The target is small nuclear ribonucleoprotein Sm D2: MDNPAELLNKDKSTLTDVELQKLEEYEFSHGPLSLLQRAVQNHTQVLISCRNNKKLLARVKAFDRHSNMVLENVKEMWTEKTKTASGKPGKTVTKDRFISKMFLRGDTVILVVSA

The starting binder is a nanobody, numbered sequentially along its chain: QVQLVESGGGLVQAGGSLRLSCAASGRISSNYVLGWYRQAPGKQRELVAAIISEDDPWYGDFVKGRFTISRGNAKNTVYLQMNSLSVEDTAVYYCAALGAVIIGGRRRTANDKNYWGQGTQVTVSS

Every structure and binding outcome here is a prediction from a modeled complex, not a measurement.

Is R108I, in the binder's CDR3 loop, a predicted gain, loss or no change? A loss. The arginine rests against target P32, and with isoleucine the binder has no reliably modeled position. That leaves the cause unclear, and the starting design remains the running best.

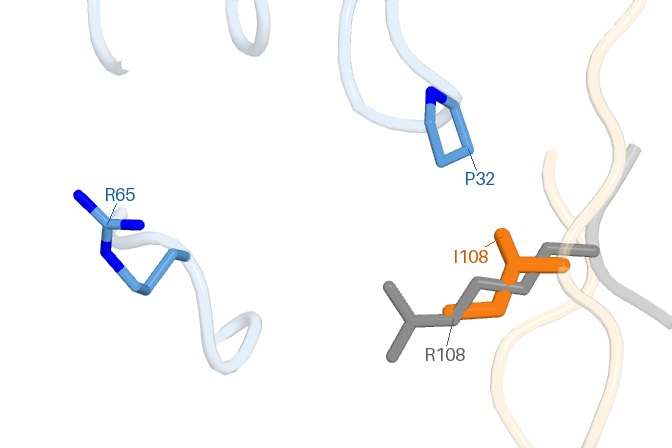
R108I near target P32 and R65, with the old side chain gray, the new one orange and target residues blue. In every panel, a dashed line is a polar contact in that particular model; the text follows the consensus of the predictions, so the two can differ.

What happens to predicted affinity when A110F/D112W is introduced into CDR3? It holds about steady. A110 only grazes target S34, whereas phenylalanine lies against G31 and P32. The tryptophan trades a backbone hydrogen bond to target R38 for packing on that residue. The extra aromatic surface brings no clear benefit, and neither substitution is kept.

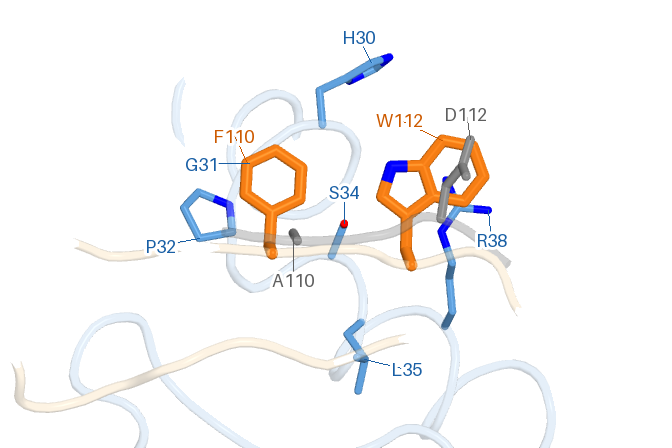
A110F/D112W beside target G31, P32, S34 and R38.

Judge the I52V/L98F variant: does predicted binding drop? Yes, it drops. I52 in CDR2 sits against target L111, and L98 in CDR3 against target V113. The variant cannot be placed with confidence. Shrinking one side chain or enlarging the other may spoil the fit to this hydrophobic strand.

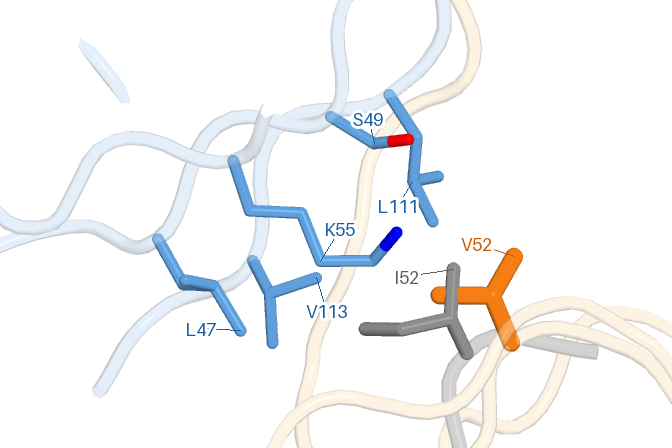
I52V among target L47, K55, L111 and V113.

Gain, loss or no change from Y59V/I103F? A predicted loss, with no dependable pose. Y59 in CDR2 only brushes target M77, but I103 in CDR3 nestles among target S67, V109 and V112 and forms a backbone hydrogen bond with I110. A ring may be too bulky there, though Y59V could also contribute.

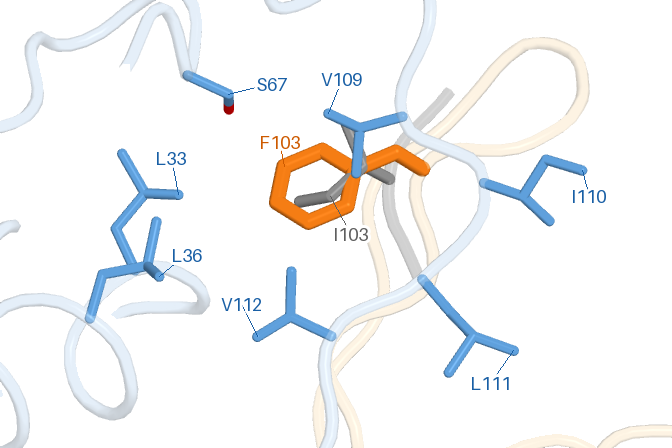
I103F near target S67, V109, I110 and V112.

How does modeled affinity respond to I102R/K113Q in CDR3? It rises, and this variant becomes the running best. I102 packs against target L111, while arginine only skims I110 and L111. Binder position 113 makes no lasting contact either way. Elsewhere, binder I52 gains packing on target K55 and binder A100 on target L111, while binder R108 eases off target P32. These contacts do not clearly explain the gain or assign it to either substitution.

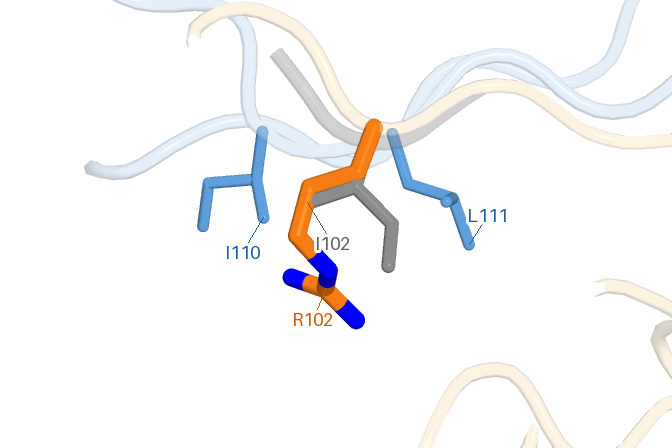
I102R beside target I110 and L111.

Does predicted binding drop with I52N? Yes. In the running best, this CDR2 isoleucine leans on target L47 and K55, whereas asparagine just reaches S49. The salt bridge from binder D61 to target K75 also disappears. A polar amide probably makes a poor partner for a leucine and the hydrocarbon stem of a lysine.

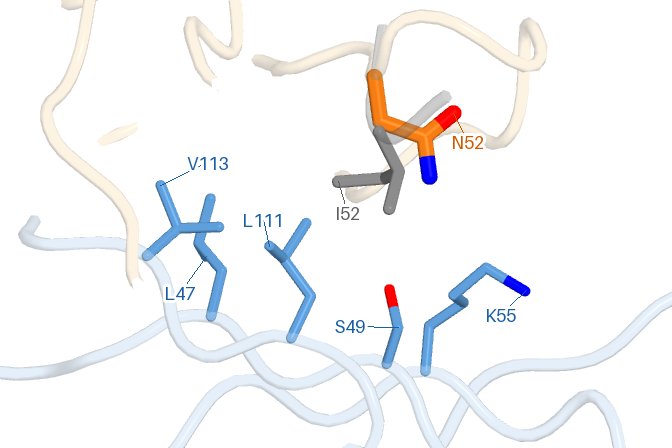
I52N near target L47, S49 and K55.

Is V101L/R108I a computed gain, loss or no change? A loss. In CDR3, leucine keeps valine's contact with target P32 and its backbone bond to V112, and adds packing on L33, L36 and V112. I108 settles onto target P32, which arginine now only grazes. But binder A100 loses its packing on target V113, and binder I103 on target S67 and V112. Leucine may crowd its neighbors, although R108I already fares worse alone.

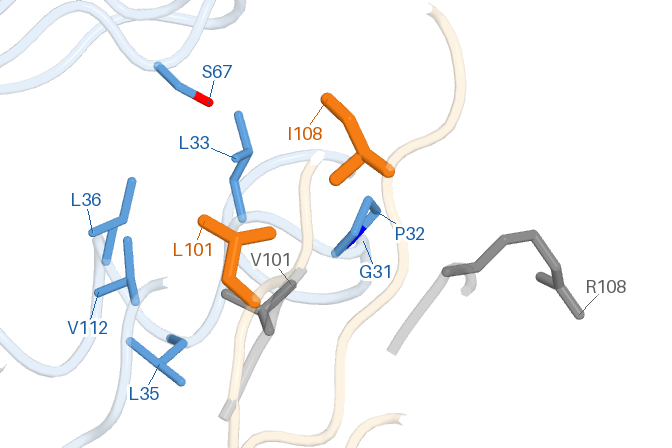
V101L/R108I near target P32, L33, L36 and V112.

What happens to predicted affinity when L98M enters CDR3? It rises, and the substitution joins the running best. Both side chains lie against target V113, and binder D112 actually loses its packing and salt bridge with target R38. Flexible, unbranched methionine may fit the valine more comfortably, but the contacts alone do not show why it wins.

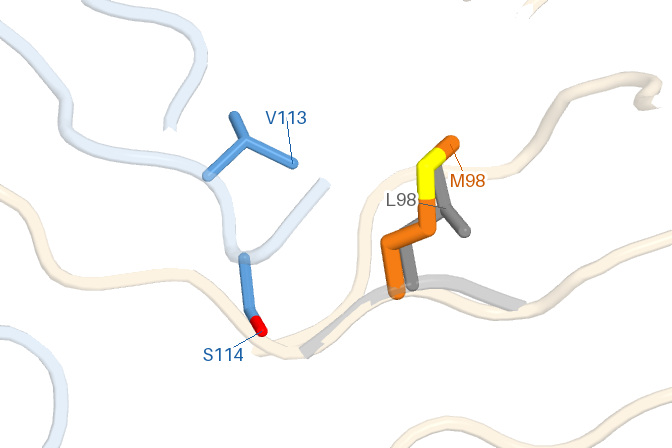
L98M beside target V113 and S114.

Judge M98N at the same position: does modeled binding drop? Yes, it drops. Asparagine leaves target V113 for S114, and binder framework residue Y37 loses its hydrogen bond to the backbone of target A115. The salt bridge from binder D112 to target R38 returns without rescuing the variant, suggesting that hydrophobic cover for V113 matters more.

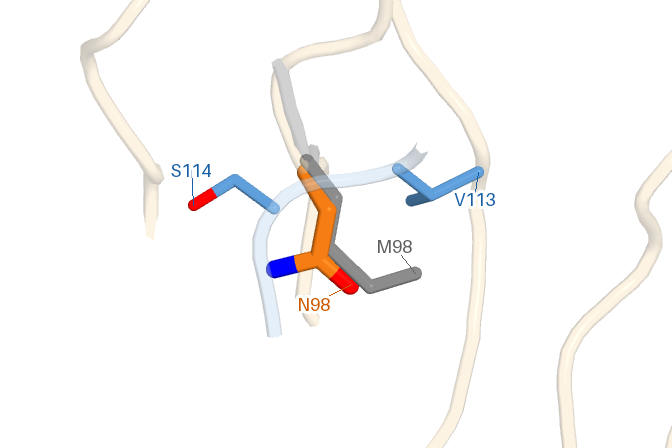
M98N beside target V113 and S114.

Gain, loss or no change from G99S/V101L? Essentially no predicted change, so the pair is set aside. Both CDR3 positions keep their backbone hydrogen bonds, 99 to target S114 and 101 to target V112. Leucine retains the contact with target P32 but gives up L35, and binder I103 loses its packing on target V112. The intact backbone pairing may be why the pair is tolerated.

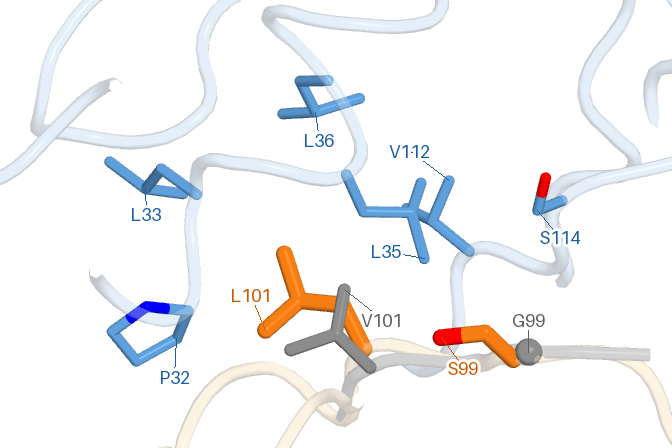
G99S/V101L near target P32, L35, V112 and S114.

What does V101F/R108S do to expected affinity? It falls sharply, and no trustworthy pose emerges. V101 fits against target P32 and L35 while bonding to the V112 backbone, and R108 at this stage hydrogen-bonds to the backbone of target L8. Phenylalanine may overfill the valine's site, and serine lacks arginine's reach. Either could be responsible.

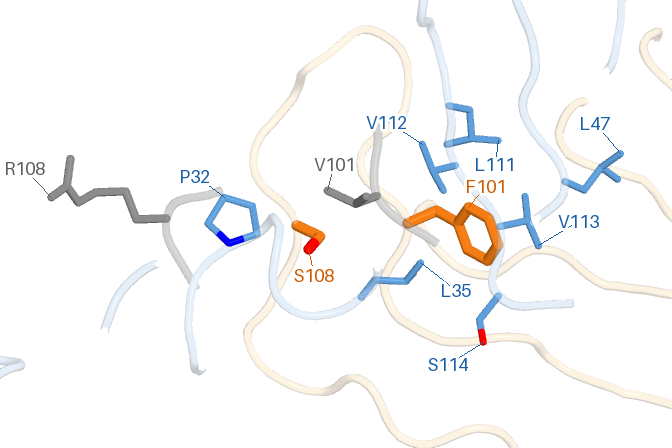
V101F/R108S laid onto the earlier design's pose, near target P32, L35 and V112.

Does predicted binding drop with W58F/R102I? Yes. W58 in CDR2 spans target L47, K55, L57 and M77, and the smaller phenylalanine no longer covers L57. Binder position 102 touches target I110 and L111 only lightly either way. Lost ring area is a plausible cause, but this variant also undoes part of an earlier gain.

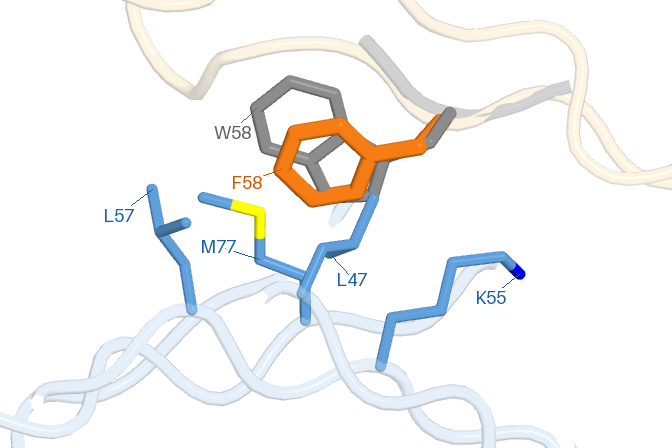
W58F against target L47, K55, L57 and M77.

Is V101L/A110N a modeled gain, loss or no change? A large loss. Leucine exchanges target L35 for packing on L33, L36 and V112, and asparagine presses on target P32 where alanine only brushes H30 and S34. The binder shifts, however: Y37 loses its bond to target A115, I52 leaves target L47, and W58 leaves target L57. New CDR3 contacts appear to come at the expense of the wider interface.

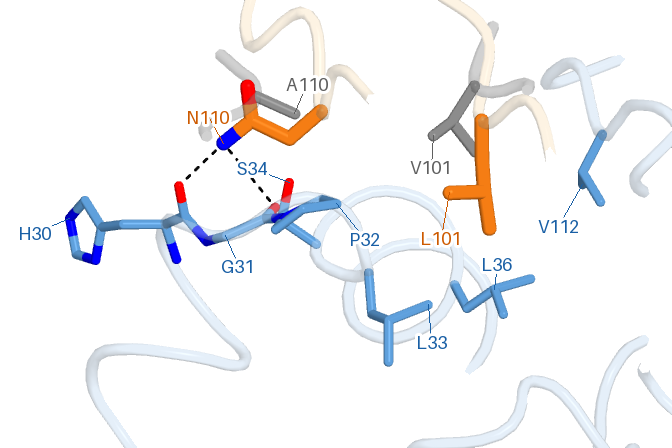
V101L/A110N near target P32, L33, L36 and V112.

What happens to computed affinity with P57M/G99S? It rises, and both substitutions pass into the running best. In CDR2, proline grazes target K55, while methionine also brushes M77, and neighboring binder D56 gains packing on K55. Serine preserves glycine's backbone bond to target S114. The salt bridge from binder D61 to target K75 is among the contacts lost. Removing proline may relax CDR2, or replacing glycine may steady CDR3, but neither is tested alone.

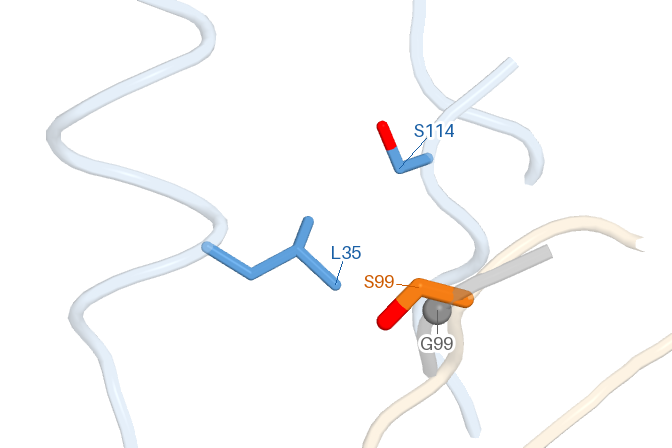
G99S near target L35 and S114.

Judge the M98I/V101Y variant: does predicted binding drop? Yes, steeply. Isoleucine still meets target V113. Tyrosine leaves target L35, packs against P32, L33, L36 and V112, and hydrogen-bonds to S67. Yet binder I52, D56 and W58 lose their packing on target L47, K55 and L57, respectively. The large ring may lever CDR2 away, though branching at 98 could contribute.

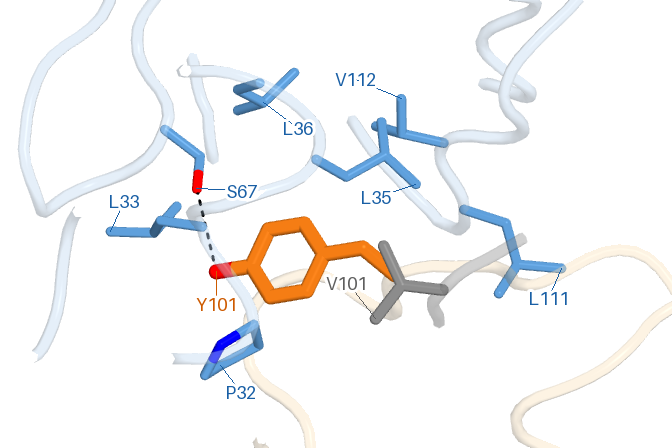
V101Y among target P32, L33, L35, L36, S67 and V112.

Gain, loss or no change from W58L/A100V? A large predicted loss. Leucine keeps target L47 and M77 but gives up K55 and L57. In CDR3, valine contacts only target V113, where alanine also meets L111. Binder Y37 and N114 lose their hydrogen bonds to the target backbone as well. Too little bulk at 58, too much at 100, or both may unseat the binder.

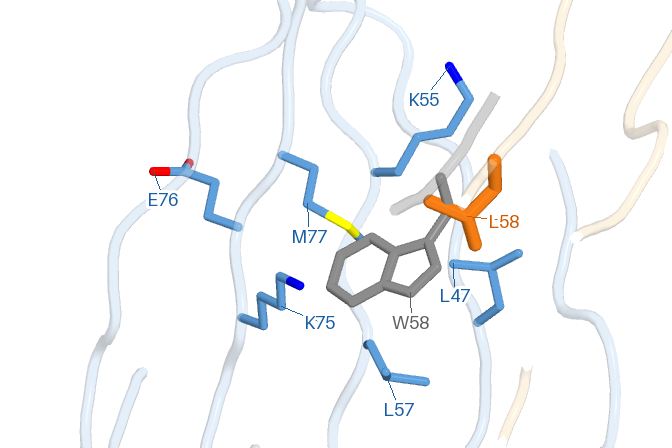
W58L near target L47, K55, L57 and M77.

The best design overall carries P57M/L98M/G99S/I102R/K113Q. Its interface is confidently modeled, and it is predicted to bind far better than the starting nanobody: QVQLVESGGGLVQAGGSLRLSCAASGRISSNYVLGWYRQAPGKQRELVAAIISEDDMWYGDFVKGRFTISRGNAKNTVYLQMNSLSVEDTAVYYCAAMSAVRIGGRRRTANDQNYWGQGTQVTVSS

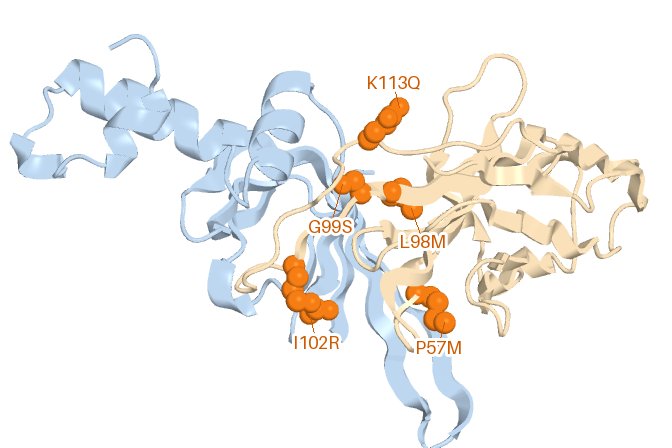
The whole final complex, with the target pale blue, the binder pale orange and side chains that differ from the start as orange spheres.

The predictions favor a binder whose CDR3 backbone pairs with the end of the target chain, joining binder positions 99, 101 and 103 to target S114, V112 and I110. Binder Y37 and N114 add hydrogen bonds to the target backbone nearby. Position 98 wants a hydrophobic side chain on target V113, with methionine the best of those tried. Compact, nonpolar A100, V101 and I103 suit the rest of this stretch. In CDR2, the models favor hydrophobic I52 and the broad ring of W58 over the target patch of L47, K55, L57 and M77, with binder D56 forming a salt bridge to K55. P57M/G99S and I102R/K113Q are supported only as pairs.

The predictions argue against polar asparagine at 52 or 98 and isoleucine at 108. Less directly, since these come with other substitutions, they disfavor aromatic rings at 98, 101 or 103 and smaller side chains at 58. Extra contacts in CDR3 are not expected to help when they cost CDR2 its hold on the target.